The target is a NIPSNAP domain-containing protein from Sinomonas.

Target sequence: MYRLRAVCIVQYGKFREFAGLAKRISDVCEAKGWAKPRLLVPTAGANNEAVLEFEYPDLATLEAENRSQMTDPEFMGPYRESAAYIYPQTARTEIYEDAFDIA

Starting nanobody binder, numbered sequentially along the chain: QVQLVESGGGLVQAGGSLRLSCAASGRTDNIYAMGWFRQAQGKEREFVATIRWNDGSTYYTNSVKGRFTISRDDATNTVYLQMNSLKPEDTAIYYCAASEFFMAVFLRYSEEYFYWGQGTQVTVSS

The predicted pose of the binder on its target:
Amino acid sequence: MYRLRAVCIVQYGKFREFAGLAKRISDVCEAKGWAKPRLLVPTAGANNEAVLEFEYPDLATLEAENRSQMTDPEFMGPYRESAAYIYPQTARTEIYEDAFDIA
Amino acid sequence: QVQLVESGGGLVQAGGSLRLSCAASGRTDNIYAMGWFRQAQGKEREFVATIRWNDGSTYYTNSVKGRFTISRDDATNTVYLQMNSLKPEDTAIYYCAASEFFMAVFLRYSEEYFYWGQGTQVTVSS
């Protein structure tokens, strides 16, 4: 299982607007048959941090959907709009693979 | 909106060096990565090098590793491509490109870059 995390800091007082755009992205993903993101916020951690997390069975699926999303105006529209509600310099994307159980 | 202006192209003999510059202006606070693509006559545009703005990580296509170096100047929002040991196969139009989207995870695909310069010609003669 692979996890793509789009991480950013949301501007103070703008979380509702950001979450609305995250919902629009989720709806587009569902309609197109792409992985739907989860919106995560810290229970303890950095104030105003938000994470959109996507799950994929393999890197090939991640790459194919990511590339399709970058050329899709229904996906890219709300994604570009989110820049007005975040601090763009804080934005990053990370890819994780689930490790074996260490318990 | 971001505008990109390249400079530094020209004619050079094989084994020589050139330094390309790309200055970004406009709404540059959204830039996540800046880099270089090139297009030889009759070929598809291909990735050359990029630098991620927040941490300075660099990525190169294999054919230029060890010969080309990408660098940046944060104060002027400028990226540079130092091209050493130039070969005739490096002849191309070189395009500066910038991405403002942090879901640009691979940074080597042209669709991850939304702003493009007009290009600068590099010609390497034998």

All structures and binding effects here are inferred by computation, not observed in experiments.

## Trial 1

The predicted effect of N30Y/E100D/F114R on binding, judged against the starting design, is a large improvement. In the binder's CDR1, Y30 keeps the contact with target P88 and also reaches A83, hydrogen bonding to its backbone. In CDR3, E100 only grazed target R80, whereas the shorter D100 forms a salt bridge with it and a backbone hydrogen bond to Y79. R114 trades target M76 for R80, despite their like charges. The new polar bonds plausibly help, though no edit is isolated. This design becomes the template, the running best that receives further edits.

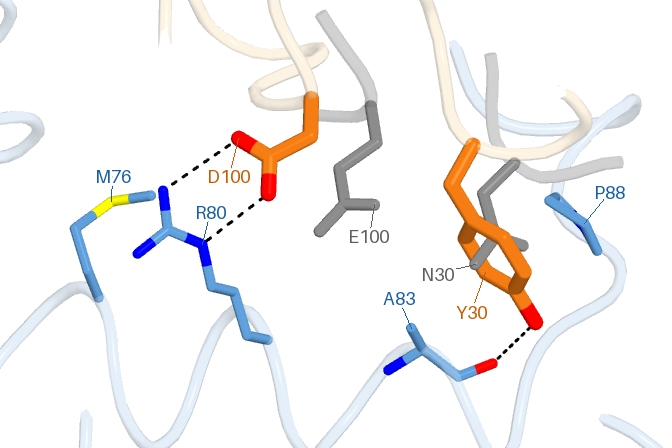
N30Y and E100D, with old side chains in gray, new ones in orange, and target M76, R80, A83 and P88 in blue. Only one of the repeated predictions is pictured each time, with dashes for its possible hydrogen bonds; the text goes by what most predictions agree on, which may be fewer bonds.

## Trial 2

The verdict on Y109R/E112F is much weaker predicted binding. In the template's CDR3, Y109 hydrogen bonds to target E63 and leans on R67, while E112 rests against M70. The variant cannot be placed reliably, so its contacts are unknown. Arginine might be repelled by R67, or phenylalanine might be too bulky beside M70.

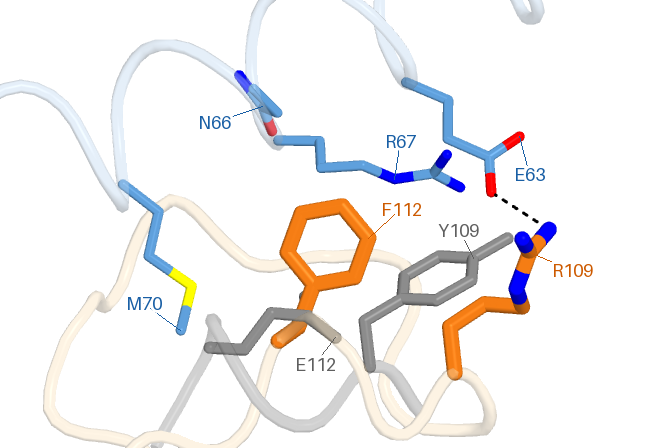
E112F and Y109R near target E63, N66, R67 and M70.

## Trial 3

For the M103Q/A104H/F106R variant, the modelled interface binds far worse. In the template, M103 lies against target A6 and F54, A104 brushes N66, and F106 meets E63. No trustworthy arrangement emerges for the variant. Putting a polar amide in methionine's hydrophobic surroundings is a plausible cost, but the other CDR3 edits could contribute.

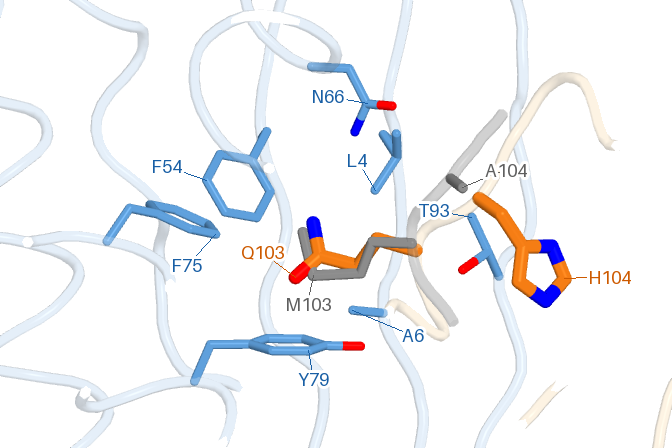
M103Q and A104H among target L4, A6, F54, N66, F75, Y79 and T93.

## Trial 4

Y30G/S110R/E112P in the binder is expected to leave affinity roughly intact. G30 gives up target A83 and only skims P88. Binder position 110 makes no lasting contact with either side chain, and P112 meets target M70 as glutamate did. The tyrosine at 30 therefore seems dispensable, unless the other edits offset its loss. The template stays.

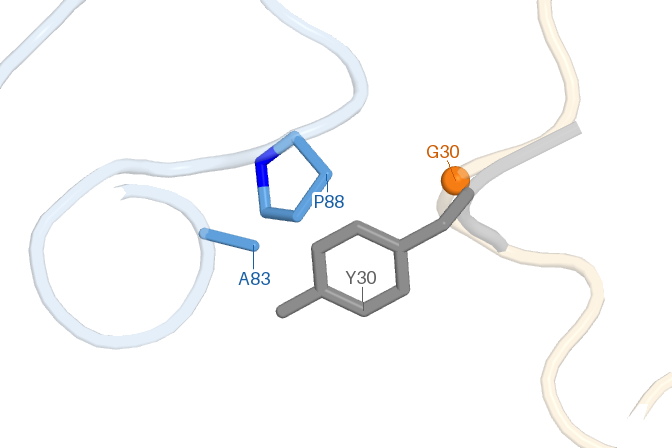
Y30G beside target A83 and P88.

## Trial 5

Basically, Y32R/N54P/F102L pushes predicted binding sharply downward. In CDR1, Y32 sat against target P88 and A91 and hydrogen bonded to the P88 backbone, whereas R32 engages only A91. In CDR2, P54 loses a faint touch on target A91 and R92. L102 keeps the phenylalanine's partners, but nearby V105 loses target L62 and its backbone bond to N66. Removing the aromatic rings may change how the loops sit.

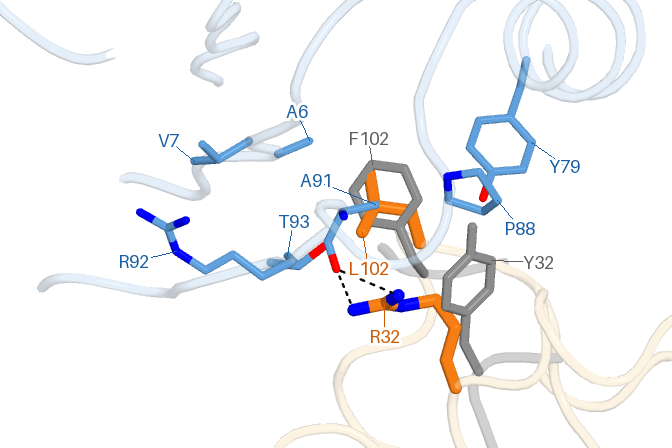
F102L and Y32R with target A6, V7, Y79, P88, A91, R92 and T93.

## Trial 6

The flag on M103K/E111D/R114W is a large predicted affinity loss. K103 hydrogen bonds to target N66 and Q69, but leaves A6 and brings a charge beside the hydrophobic L4 and F54. D111 keeps the salt bridge to target R67 while losing M70 and T71. W114 adds contact with target M70 and M76. The cost of burying lysine may outweigh such gains, especially as binder V105 also slips off L62 and N66.

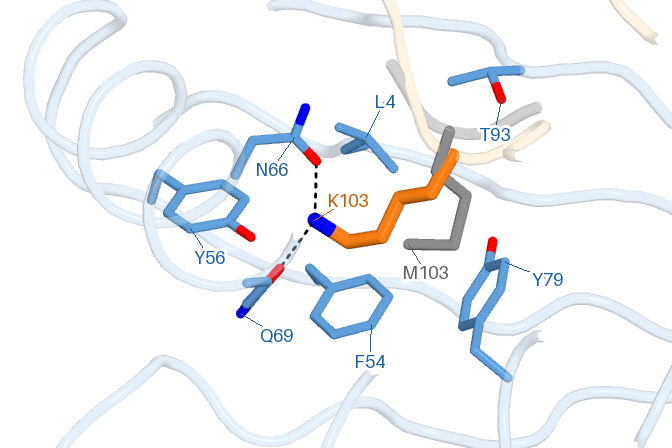
M103K among target L4, F54, Y56, N66, Q69, Y79 and T93.

## Trial 7

The computed effect of Y32D/F102E on binding, relative to the template, is a large reduction. D32 no longer holds target P88 or A91. E102 retains Y79 but abandons target A6, A91, R92 and the backbone bond to T93. Both edits replace a broad ring with a carboxylate, which favors water and probably suits this largely nonpolar surface poorly.

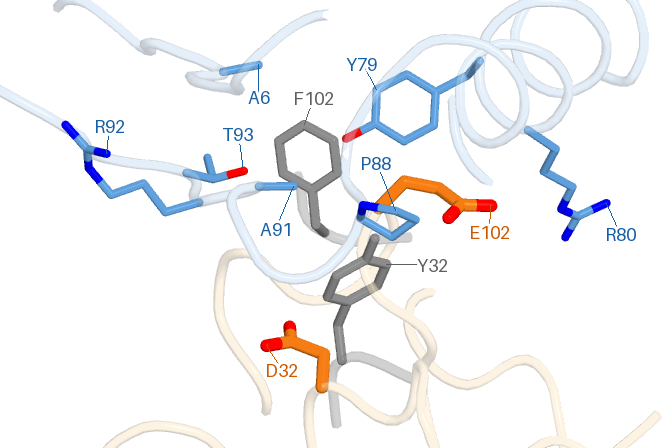
F102E and Y32D near target A6, Y79, R80, P88, A91, R92 and T93.

## Trial 8

The verdict on N54I/F102I/Y109S is reduced binding in the prediction. I54 settles against target R92, and S109 swaps a hydrogen bond to E63 for one to R67. I102 preserves the backbone bonds to target Y79 and T93 but no longer reaches A6, and binder V105 again loses L62 and its bond to N66. Hydrophobicity alone may not suffice at 102, where the flat ring could help seat the loop.

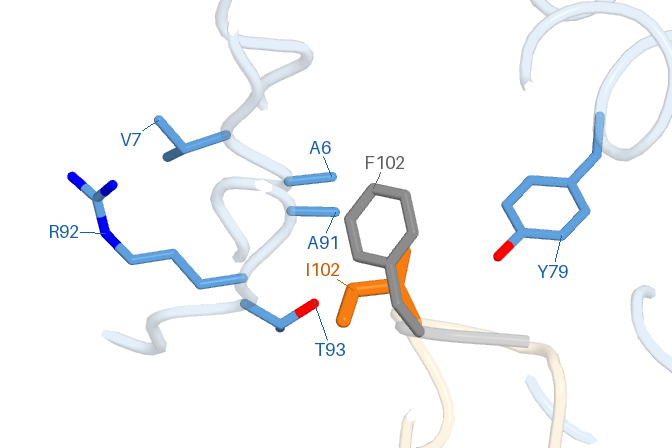
F102I with target A6, V7, Y79, A91, R92 and T93.

## Trial 9

For the D29F/R114D variant, the interface is predicted to bind much worse. F29 turns a glancing CDR1 contact with target P88 into packing against P88 and Q89, and D114 replaces the like-charge pairing at R80 with a salt bridge. Both look attractive locally. Binder Y109 does lose target E63, but the contacts do not explain a drop this large.

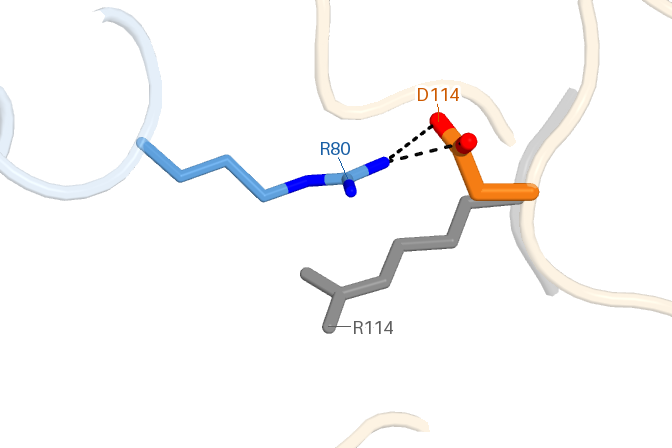
R114D beside target R80.

## Trial 10

F106V/Y109K/E111Q is expected to leave affinity for the target about where it was. V106 still meets target E63, K109 loses steady contact altogether, and Q111 keeps T71 but gives up M70 and the R67 salt bridge. Binder D29 and A104 gain contact with target P88 and M70, respectively, which may compensate. This stretch of CDR3 appears fairly forgiving, and the template is unchanged.

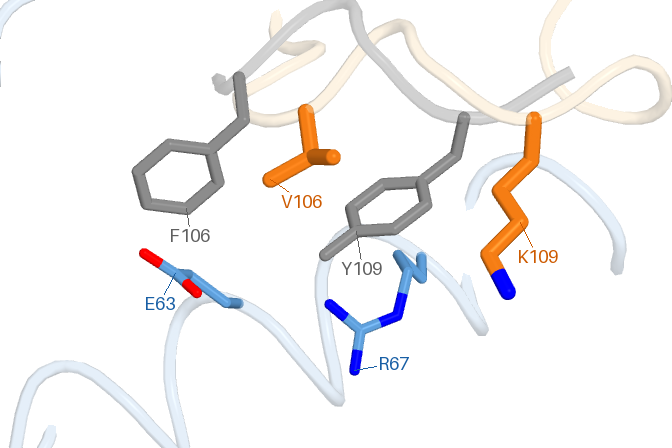
F106V and Y109K near target E63 and R67.

## Trial 11

Basically, F101L/M103N sends modelled binding steeply downward. F101 covered a hydrophobic patch of target M70, F75, M76 and Y79, and the smaller L101 misses F75. N103 leaves target F54 and N66, instead hydrogen bonding with Y79, R92 and T93. Binder D100 also loses its backbone bond to Y79. The new polar bonds seem a poor exchange for hydrophobic packing.

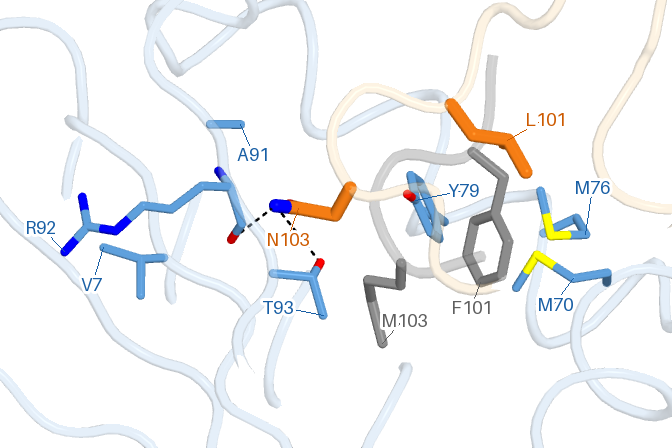
M103N and F101L with target V7, M70, M76, Y79, A91, R92 and T93.

## Trial 12

The flag on F106R/L107W is a predicted affinity gain. F106 merely rested against the acidic target E63, whereas R106 keeps that contact and adds a salt bridge. Binder position 107 has no stable partner before or after, and M103 gains contact with target Y79. Charge pairing is the likeliest explanation, which suggests that F106R was not the main problem in trial 3. Both edits enter the template.

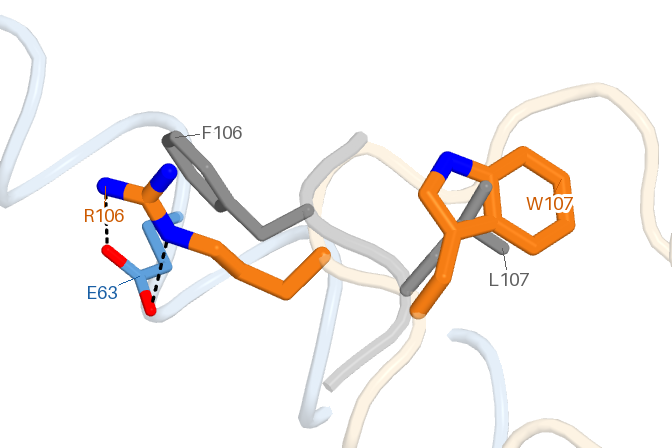
F106R and L107W with target E63.

## Trial 13

The predicted effect of D29S/Y30T/R114K on binding, set against the new template, is neutral. S29 only brushes target P88 and Q89, while T30 keeps P88 but loses A83. K114 sits beside target R80 much as arginine did. As in trial 4, the contact between binder Y30 and target A83 looks optional. None of these edits is kept.

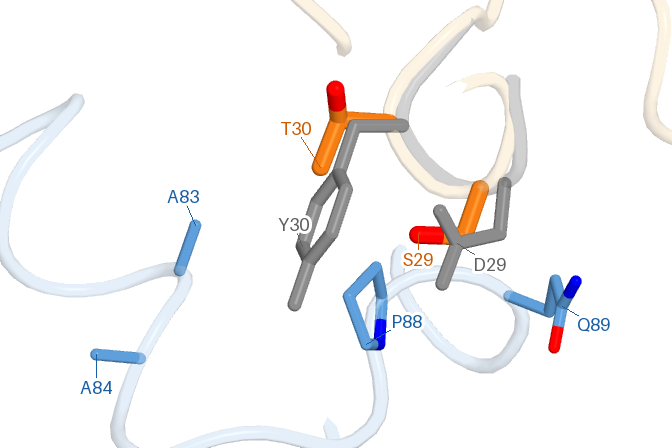
Y30T and D29S near target A83, A84, P88 and Q89.

## Trial 14

The verdict on Y30L/N54K/F102L is a large fall in computed binding. L30 retains only target P88, and K54 moves a hydrogen bond from the backbone of target A91 to that of Q89. L102 loses target A6, while binder M103 leaves Y79 and V105 leaves N66. Since smaller residues at 30 were tolerated, suspicion falls on 102, though K54 may share the blame.

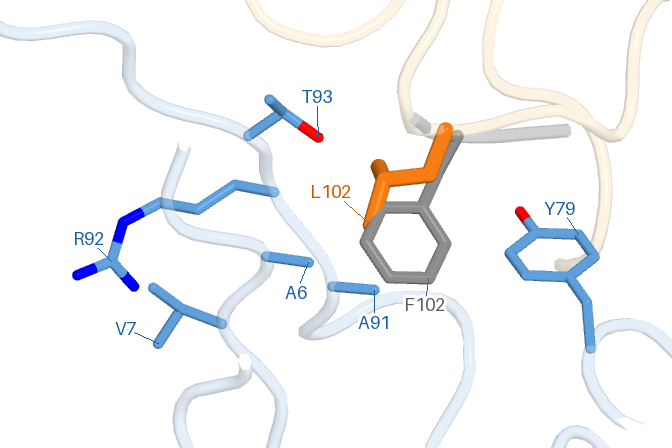
F102L among target A6, V7, Y79, A91, R92 and T93.

## Trial 15

For the Y32F/M103P/R114K variant, the predicted interface binds far worse. The model finds no dependable placement, leaving only the old contacts as a guide. F32 lacks the hydroxyl available to bond with the target's P88 backbone. Proline at 103 constrains the loop and cannot reach as far as methionine did toward target A6, F54, F75 and Y79. K114 was tolerated in trial 13, making it the least likely cause.

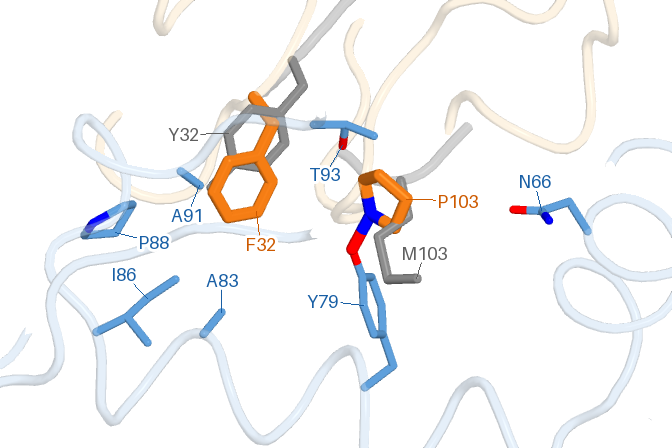
M103P and Y32F near target N66, Y79, A83, I86, P88, A91 and T93.

## Trial 16

N54S/W107L/E112A in the binder is expected to raise affinity. S54 loses the hydrogen bond to the backbone of target A91, and the restored L107 still has no lasting partner. A112 keeps the contact with target M70, perhaps suiting it better than a charged glutamate. Binder M103 and Y109 lose their links to target F75 and E63, so the contacts offer no clear reason for the gain. This variant becomes the template.

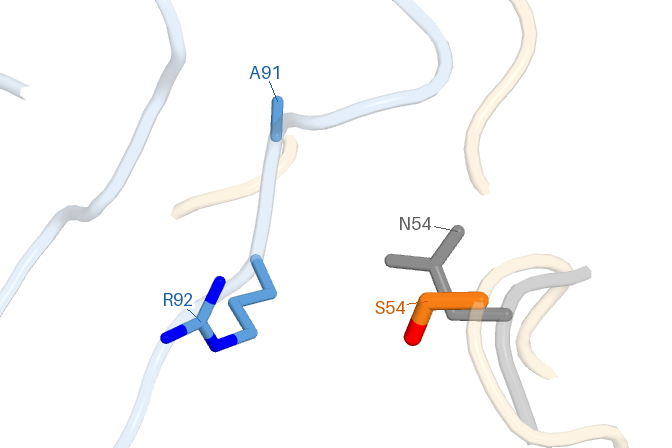
N54S beside target A91 and R92.

## Trial 17

Basically, F101W/A112F drives predicted binding strongly downward. W101 keeps the phenylalanine's hydrophobic partners and adds target Q69, while F112 reaches R67 as well as M70. Binder E111 loses its own contact with M70. Both larger rings adjoin that methionine, so crowding may outweigh the added surface. Phenylalanine at 112 also accompanied the loss in trial 2.

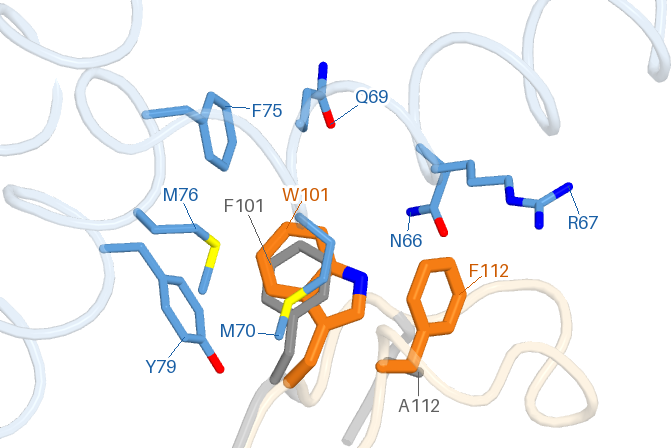
F101W and A112F with target N66, R67, Q69, M70, F75, M76 and Y79.

## Trial 18

The flag on F102L/V105I is a predicted affinity loss. I105 keeps target L62, N66 and I95 and adds L4. L102 preserves its backbone bonds but loses target A6, and binder Y32 comes away from P88. Here 105 stays engaged and binding is still computed to fall, which strengthens the case for the ring at 102. The template stays.

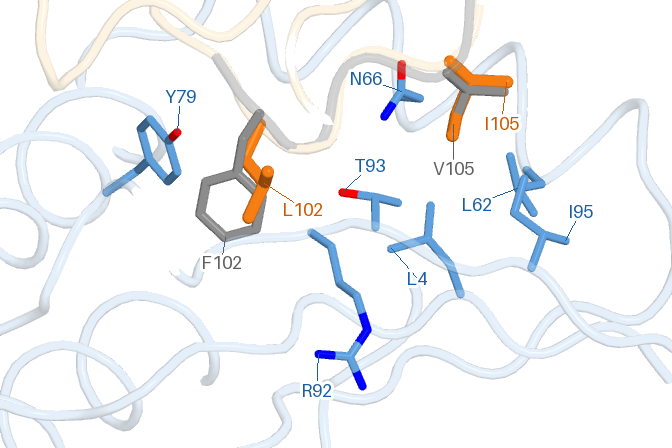
F102L and V105I among target L4, L62, N66, Y79, R92, T93 and I95.

## What the target wants

The best design is the template from trial 16, which differs from the start by N30Y/N54S/E100D/F106R/E112A/F114R. It is predicted to bind far better, with a confidently modelled interface.

Final sequence: QVQLVESGGGLVQAGGSLRLSCAASGRTDYIYAMGWFRQAQGKEREFVATIRWSDGSTYYTNSVKGRFTISRDDATNTVYLQMNSLKPEDTAIYYCAASDFFMAVRLRYSEAYRYWGQGTQVTVSS

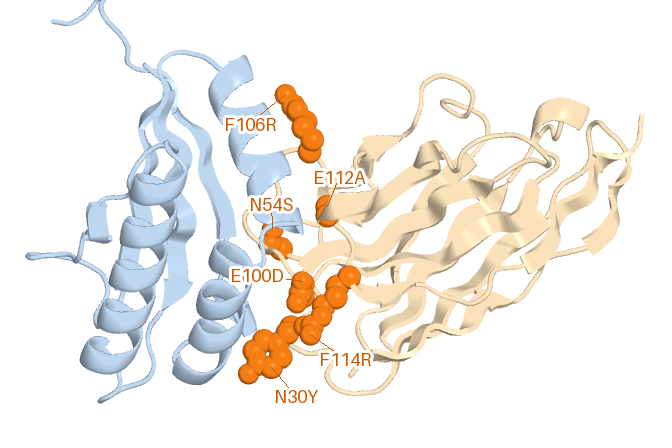
The final complex, with the target in pale blue, the binder in pale orange and side chains changed from the start as orange spheres.

The predictions favor a hydrophobic CDR3 core. Binder F101 covers target M70, F75, M76 and Y79; F102 meets A6, Y79, A91 and R92; M103 reaches A6, F54 and Y79; and V105 lies against L62 and I95. The loop's backbone bonds to target N66, Y79 and T93. In CDR1, Y32 holds the target's P88 and A91. Every variant that replaced Y32, F101, F102 or M103 fared worse, though always alongside other edits.

Around that core, the favored arrangement pairs binder D100 with target R80 and R106 with E63, with a small residue at 54, alanine at 112, and arginine or lysine at 114. Binder positions 30, 107 and 110 allow more variety, and the salt bridge from E111 to target R67 appears optional. The predictions argue against polar or charged side chains in the core, aliphatic substitutes for F102, proline at 103, and extra bulk around target M70.